# Fitting a minibinder to a bacterial GFA family protein

The site on this bacterial GFA family protein is a patchwork of loops and strands, with hydrophobic side chains lying among charged and polar groups. Covering the former is favorable, but stripping water from the latter has a cost that a binder must somehow repay.

The target sequence: MAAGRCLCGGVRYEIAGELAQPIACHCSQCARTSGNFAAMAACKSEDLRLSAAETLRWYQSSENAQRGFCSRCGGNLFWKTVPGVETYVTVGTLDRPTGLRLSEHIYVGSKSDFYDLTDGLPQKHEW

The starting binder, a helical protein of 65 residues: GLEKYKKEFDRIISRFRLLSEEDKKEIAEVMLEMAKEKGELSKKEMIELAFNARKEIEEAKKKNQ

This is the structural model for those sequences.
Amino acid sequence: MAAGRCLCGGVRYEIAGELAQPIACHCSQCARTSGNFAAMAACKSEDLRLSAAETLRWYQSSENAQRGFCSRCGGNLFWKTVPGVETYVTVGTLDRPTGLRLSEHIYVGSKSDFYDLTDGLPQKHEW
Amino acid sequence: GLEKYKKEFDRIISRFRLLSEEDKKEIAEVMLEMAKEKGELSKKEMIELAFNARKEIEEAKKKNQ
Repeated sequence: MAAGRCLCGGVRYEIAGELAQPIACHCSQCARTSGNFAAMAACKSEDLRLSAAETLRWYQSSENAQRGFCSRCGGNLFWKTVPGVETYVTVGTLDRPTGLRLSEHIYVGSKSDFYDLTDGLPQKHEW
Repeated sequence: GLEKYKKEFDRIISRFRLLSEEDKKEIAEVMLEMAKEKGELSKKEMIELAFNARKEIEEAKKKNQ
């Protein structure tokens, strides 16, 4: 069972199921919310349990997607579609060791100019 | 036809990271069937269709277990 939290602990979660291998999203929203890009792993939303949610806030980032973040420390934890049955967690918020490996890059067409991708993983212009 | 939506259906289904390729293929088939009853589809409607198609398949599989 994986577990994670934001920096301050105002949002804590456990995942009672499978986590997919992470993807790195280089879209403009991920750049602005996560600082550079977001590495995220999907779980079933029903497997995600919040053990602390006092500071959790949701931002409707597009017509069909929401981003969960901590209002106290600013940590970005979650992305999901609405409606949807999977939630993506920002893998940097998981307790270590995660046992996960990055599997691909998405939205490289809008990637920021200050870094290169050199790890040889698949790259998709969009998703 | 419905072929104009296939690329977007595939993109929406790829967001289901926990599904096998067999499940994704099955969802695509159900989405196409559901879409036959609709004229034009917005992106929002396609996302809702994918959600509903996935639910139907998961419920059918629970019944067969």

All structures and binding effects here are computed estimates that await experimental confirmation. Each trial mutates the running best, which is initially the starting binder.

## Trial 1: Glutamate in place of Phe16, Lys44 and Phe51

In the binder, Phe16 lies in the loop after helix 1, and Lys44 and Phe51 are on helix 3. The starting design cannot be placed reliably on the target, so their contacts are unknown. With the three glutamates, the predicted association seems to deteriorate. This variant has no dependable placement either, so contacts cannot explain the loss.

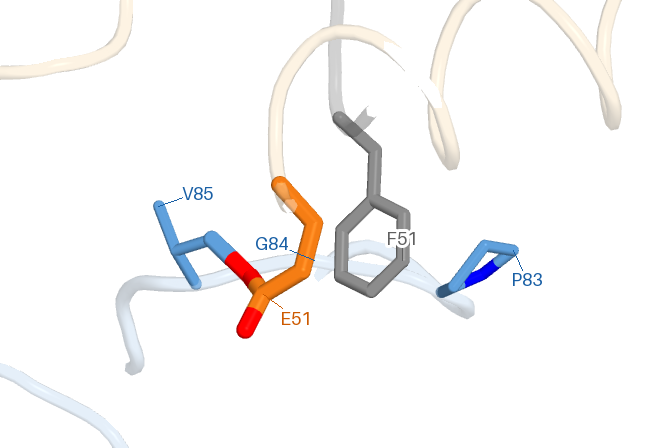
Glutamate in place of Phe51, with the old side chain gray, the new one orange, and target Pro83, Gly84 and Val85 blue. Here and below, any dashes link polar atoms that lie close in one sampled model; some don't hold up in repeat predictions, and the text doesn't count them.

## Trial 2: Leucine in place of Ser14 and Arg17, methionine in place of Arg15

These polar binder residues, with no assignable partners, span the end of helix 1 and the following loop. For the more hydrophobic variant, the modelled interface is weaker. Its placement stays uncertain, and the loss of two positive charges is only a possible cause.

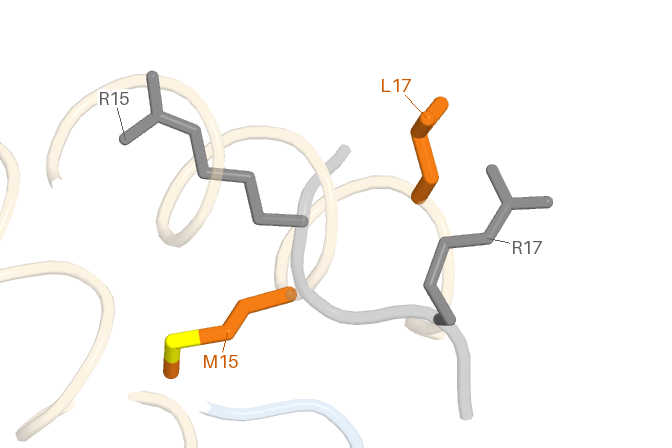
Leucine in place of Arg17 and methionine in place of Arg15, with the old binder overlaid on the new pose and no target residue near enough to draw.

## Trial 3: Leucine in place of Ile47

Ile47, on the binder's helix 3, also has no defined contacts. The leucine variant is predicted to bind about as tightly as the running best, so the starting design stays. Leu47 does settle against target Asn64 and Pro83, but moving the side chain's branch point brings no evident gain here.

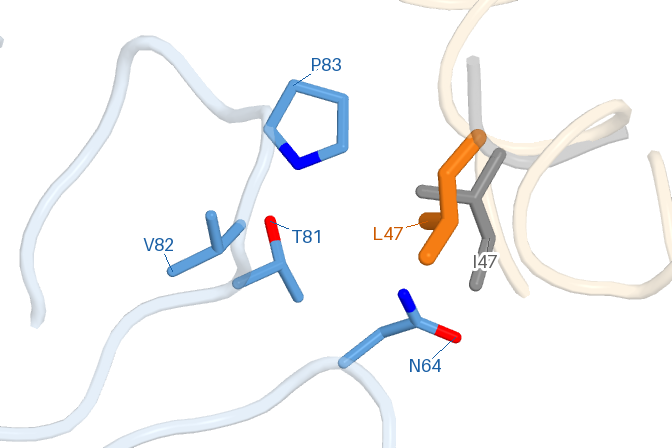
Leucine in place of Ile47, with target Asn64, Thr81, Val82 and Pro83.

## Trial 4: Aspartate in place of Phe51

This mutation swaps an aromatic ring on helix 3, its partners unknown, for a short carboxylate. With the aspartate, the binder is expected to bind more tightly, and it becomes the running best. It now has a credible position on the target, with Asp51 against target Val85. A small polar group probably suits that target loop better than a bulky ring.

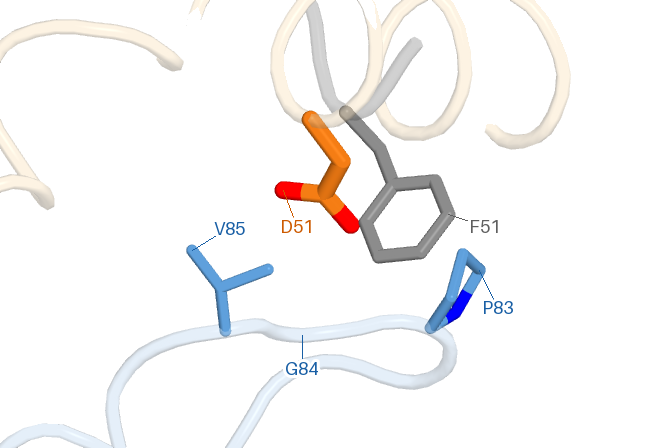
Aspartate in place of Phe51, with target Pro83, Gly84 and Val85.

## Trial 5: Leucine in place of Ile47 and Lys55, proline in place of Glu48

Along helix 3, Ile47 rests on target Asn64, Thr81 and Pro83, Glu48 meets target Pro83, and Lys55 grazes target Val85. Carrying all three mutations, the design is predicted to be a weaker binder than the running best. It loses its defined placement. Proline, which lacks the amide hydrogen a helix needs, is the natural suspect, though its effect is not isolated.

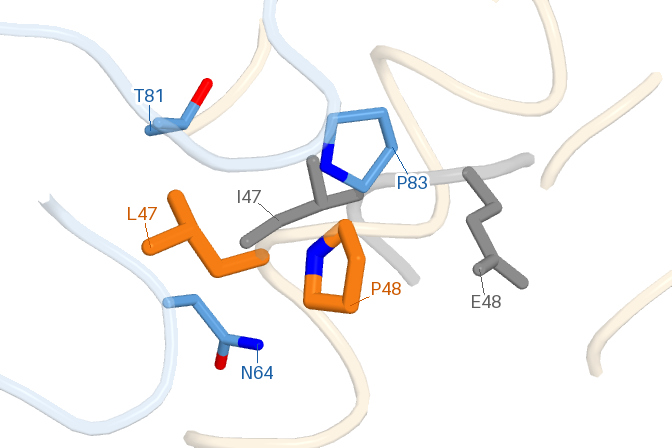
Leucine in place of Ile47 and proline in place of Glu48, with target Asn64, Thr81 and Pro83.

## Trial 6: Leucine in place of Arg54

Arg54, on helix 3, lies against target Val85 and Glu86 and forms a salt bridge with the latter. With leucine there, the computed association seems to deteriorate. No reliable arrangement emerges, plausibly because leucine offers that carboxylate no polar partner.

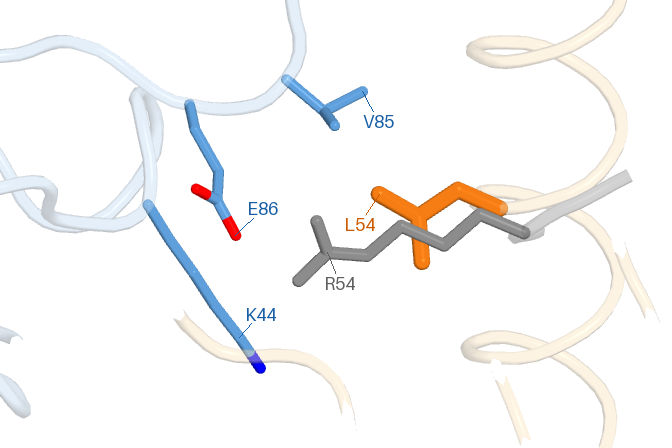
Leucine in place of Arg54, with target Lys44, Val85 and Glu86.

## Trial 7: Glutamate in place of Arg17

From the binder's loop, Arg17 contacts target Ala42 and Tyr88, makes a backbone hydrogen bond to Glu86 and pairs with Glu104, although target Lys124 puts a like charge nearby. For the glutamate variant, the predicted interface is far weaker. The binder no longer docks convincingly. Reversing the charge probably turns attraction to target Glu104 into repulsion, and the shorter side chain may also give up packing.

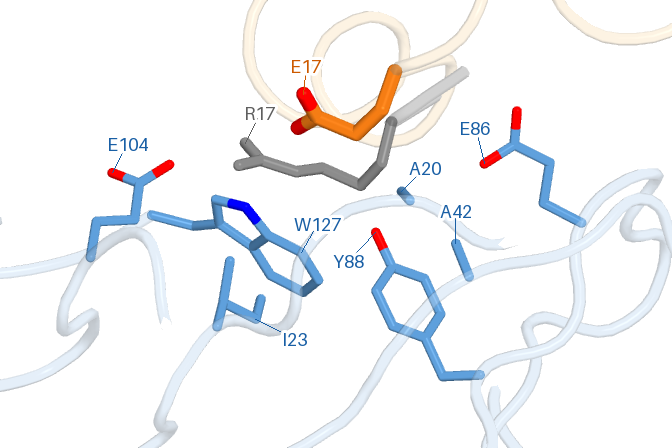
Glutamate in place of Arg17, overlaid on the earlier design's pose, with target residues including Ala42, Glu86, Tyr88 and Glu104.

## Trial 8: Alanine in place of Leu19, leucine in place of Ile47

Leu19, in the binder's loop, has no lasting target contact, while Ile47 sits on target Asn64, Thr81 and Pro83. With both mutations, the binder is expected to bind more tightly, and both are carried forward. Leu47 keeps the same partners, Ala19 brushes target Glu86, and binder Lys44 eases off target Pro83. These small changes hardly explain the gain. Leucine at 47 is about neutral alone in trial 3, which hints at the alanine, but that binder lacks Asp51.

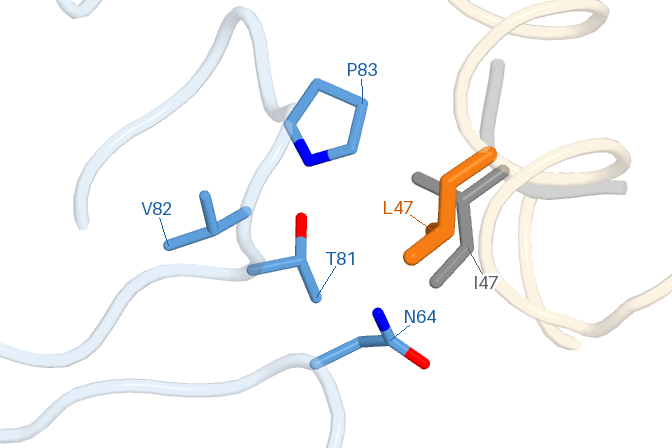
Leucine in place of Ile47, beside target Asn64, Thr81, Val82 and Pro83.

## Trial 9: Tyrosine in place of Arg54

Binder Arg54 still touches target Val85 and forms its salt bridge with Glu86. The tyrosine variant is computed to bind more tightly than the running best, and replaces it. Tyr54 keeps both neighbors, hydrogen-bonds to Glu86 and also reaches target Lys44. Nearby, binder Asp51 gains a hydrogen bond to the backbone of target Val85, and binder Lys55 closes on that valine. Given the leucine result, position 54 appears to need a long side chain with a hydrogen-bond donor, whether charged or not.

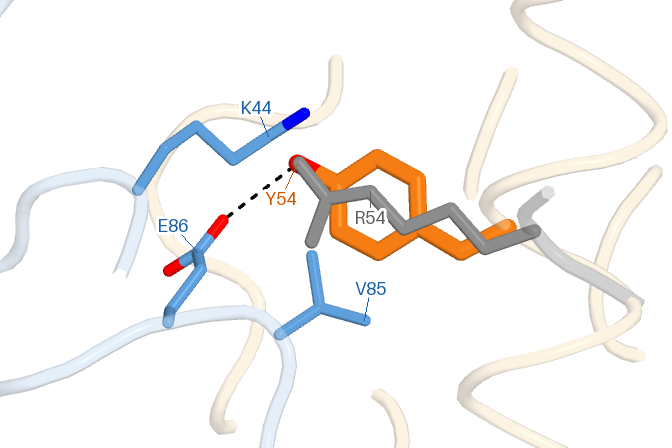
Tyrosine in place of Arg54, with target Lys44, Val85 and Glu86.

## Trial 10: Leucine in place of Ala19 and Lys43, phenylalanine in place of Leu47

Binder Ala19 and helix 3's Lys43 only skim target Glu86 and Asn64, respectively, while Leu47 nestles among target Asn64, Thr81 and Pro83. Carrying these mutations, the design is predicted to be a far weaker binder than the running best. Its placement becomes uncertain. The ring may fit poorly at 47, or the restored Leu19 may disturb the loop, but the effects cannot be separated.

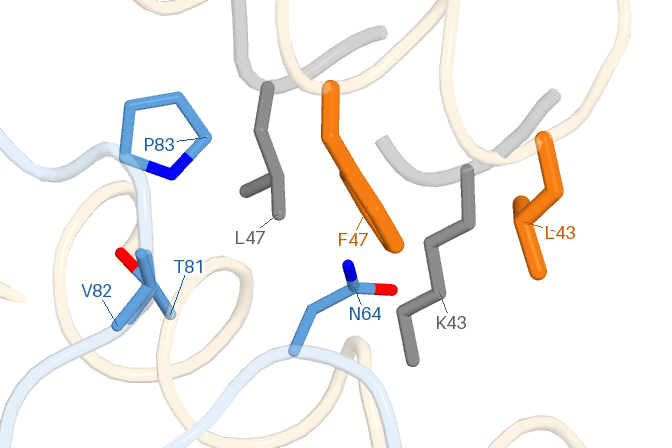
Phenylalanine in place of Leu47 and leucine in place of Lys43, overlaid on the earlier design's pose, with target Asn64, Thr81, Val82 and Pro83.

## Trial 11: Aspartate in place of Arg15, glutamate in place of Lys43

Arg15, ending helix 1, lies against target Trp79 and Trp127 and makes a backbone hydrogen bond to Tyr88. Binder Lys43 just reaches target Asn64. With the two acids, the modelled association seems to deteriorate sharply, and no trustworthy complex remains. Position 15 is the likelier cause, since tryptophan faces favor a cation over a carboxylate, although the second reversal may contribute.

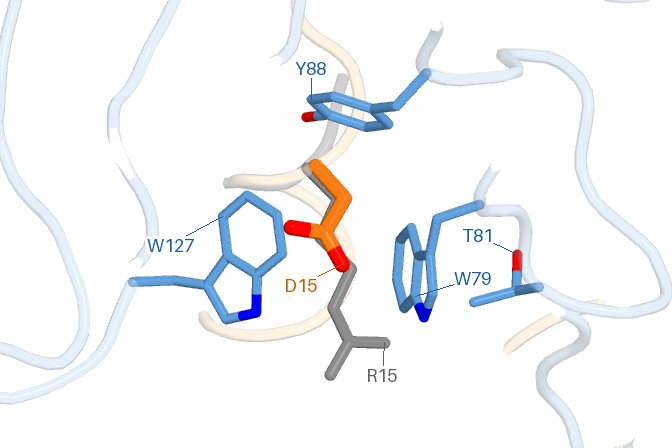
Aspartate in place of Arg15, overlaid on the earlier design's pose, with target Trp79, Thr81, Tyr88 and Trp127.

## Trial 12: Tyrosine in place of Leu18

Leu18, in the binder's loop, is tucked among target Glu18, Ala20, Cys43, Lys44 and Glu86, with a backbone hydrogen bond to Glu86. For the tyrosine variant, predicted binding is far worse. The binder has no settled position, perhaps because the longer, rigid side chain cannot fit without displacing the loop.

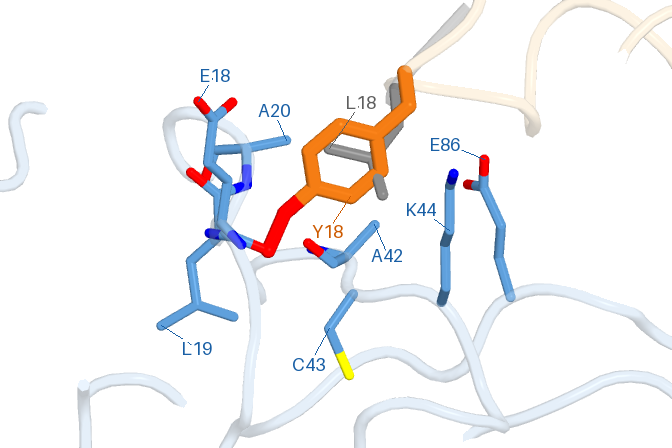
Tyrosine in place of Leu18, with target residues including Glu18, Ala20, Cys43, Lys44 and Glu86.

## Trial 13: Arginine in place of Met34, methionine in place of Leu49, aspartate in place of Asn52

Met34 is on the binder's helix 2, the others are on helix 3, and none consistently touches the target. The variant is modelled as binding more tightly than the running best, and all three mutations are kept. The new residues make no steady contact either. However, binder Lys7, Asp10 and Arg11 now meet target Trp127, and binder Arg17 is no longer close to target Lys124. The effect seems indirect, perhaps an adjustment between helices, and no single mutation can be credited.

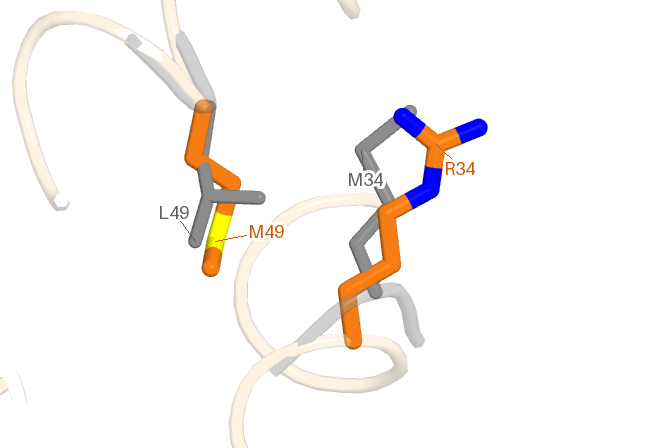
Arginine in place of Met34 and methionine in place of Leu49, with no target residue near enough to draw.

## Trial 14: Tyrosine in place of Phe16, phenylalanine in place of Leu47, leucine in place of Lys55

Binder Phe16 covers target Val85 and Glu86, Leu47 meets target Asn64, Thr81 and Pro83, and Lys55 leans on target Val85. With these mutations, the binder is expected to bind less tightly. Tyr16 and Leu55 retain the old partners, but Phe47 loses Pro83. Helix 1 also rearranges its contacts: Lys7 and Asp10 leave target Trp127, Arg15 trades target Trp79 for Trp127, and Arg11 pairs with target Glu126. A poor fit at 47 would agree with trial 10, though neither trial isolates it.

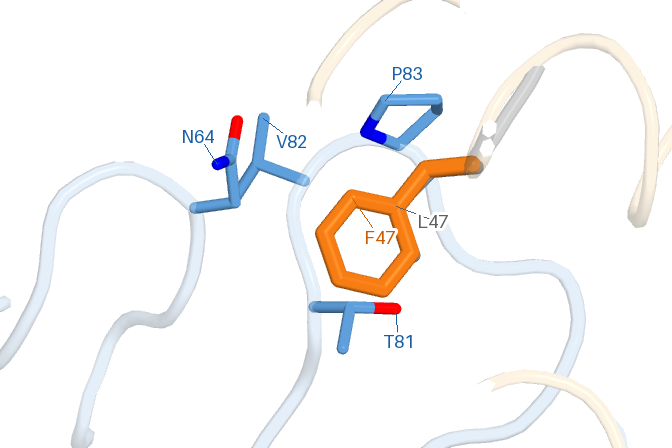
Phenylalanine in place of Leu47, with target Asn64, Thr81, Val82 and Pro83.

## Trial 15: Tyrosine in place of Lys44, tryptophan in place of Glu48

On the binder's helix 3, Lys44 lightly touches target Asn64 and Pro83, and Glu48 rests on that proline. Carrying both aromatics, the design is predicted to be a much weaker binder than the running best. Both rings reach Pro83, but the binder shifts, taking its Lys7 and Asp10 off target Trp127 and its Arg15 off target Thr81. The added bulk may lever helix 1 out of position.

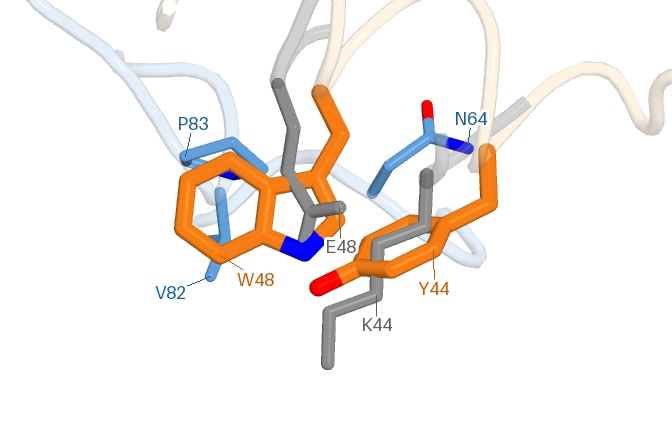
Tryptophan in place of Glu48 and tyrosine in place of Lys44, with target Asn64, Val82 and Pro83.

## Trial 16: Phenylalanine in place of Asp51

Binder Asp51 now sits against target Gly84 and Val85 and hydrogen-bonds to the backbone of both. With the original phenylalanine restored, the computed association seems to deteriorate greatly. The ring touches target Pro83, Gly84 and Val85 but cannot replace those bonds, and helix 1 changes partners as in trial 14. Together with trial 4, this suggests that the loop's backbone amides need an acceptor more than hydrophobic cover.

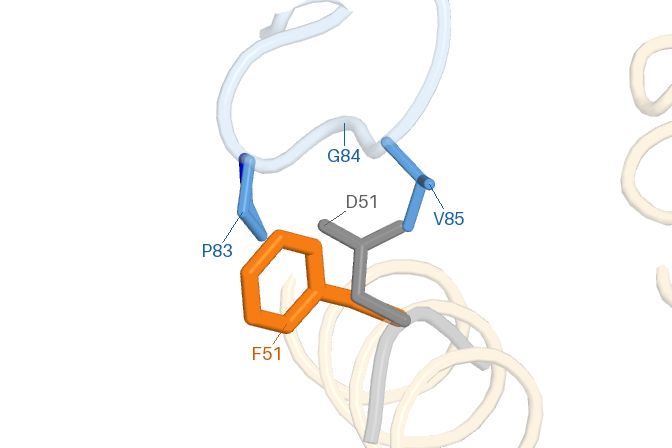
Phenylalanine in place of Asp51, with target Pro83, Gly84 and Val85.

## Trial 17: Glutamate in place of Arg11, asparagine in place of Leu47

Arg11, on helix 1, lies on target Trp127, and binder Leu47 on target Asn64, Thr81 and Pro83. For this variant, the modelled interface is far weaker. Glu11 keeps Trp127 and hydrogen-bonds to target Tyr107, but approaches the like charge of target Glu126. Asn47 retains only a glancing contact with Asn64, and binder Asp51 loses its bond to target Val85. Lost packing and charge repulsion could both contribute.

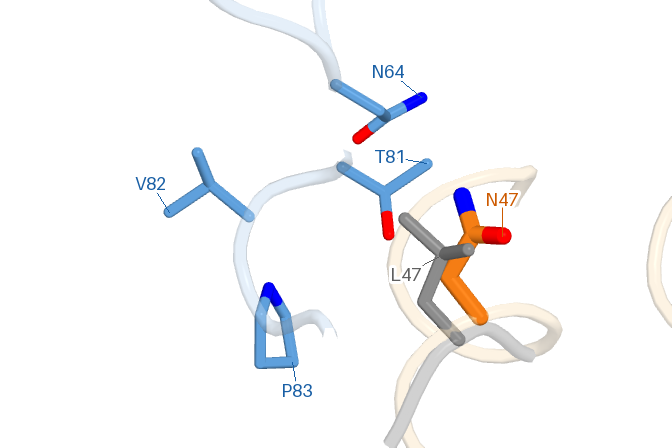
Asparagine in place of Leu47, with target Asn64, Thr81, Val82 and Pro83.

## The overall best design

The best design comes from trial 13 and is predicted to bind far better than the start, through a well-defined interface. It carries alanine in place of Leu19, arginine in place of Met34, leucine in place of Ile47, methionine in place of Leu49, aspartate in place of Phe51 and Asn52, and tyrosine in place of Arg54.

Its sequence: GLEKYKKEFDRIISRFRLASEEDKKEIAEVMLERAKEKGELSKKEMLEMADDAYKEIEEAKKKNQ

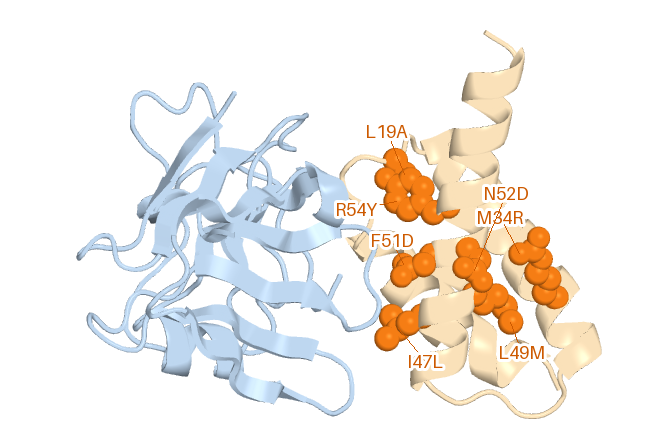
The whole final complex, with the target pale blue, the binder pale orange, and side chains that differ from the start as orange spheres.

## What this target wants from a binder

The predictions favor a binder that holds the target's Pro83 to Tyr88 stretch with two elements. The first is binder residues 15 to 18, which make backbone hydrogen bonds to target Glu86 and Tyr88. Here the models prefer arginine at 15 against target Trp79, arginine at 17 paired with target Glu104, and a compact leucine at 18, with Phe16 covering target Val85.

The second is helix 3, where the favored side chains are a medium aliphatic at 47, a short hydrogen-bond acceptor at 51 for the backbone of target Gly84 and Val85, and tyrosine at 54 to combine packing with a bond to target Glu86. At the edges, binder Glu58 pairs with target Lys44, and binder Lys7, Asp10 and Arg11 meet target Trp127.

Single mutations argue against glutamate at 17, tyrosine at 18, phenylalanine at 51 and leucine at 54. With less certainty, because the mutations come in groups, the predictions also disfavor acids at 11 and 15, proline within helix 3, and aromatic bulk at 44, 47 and 48.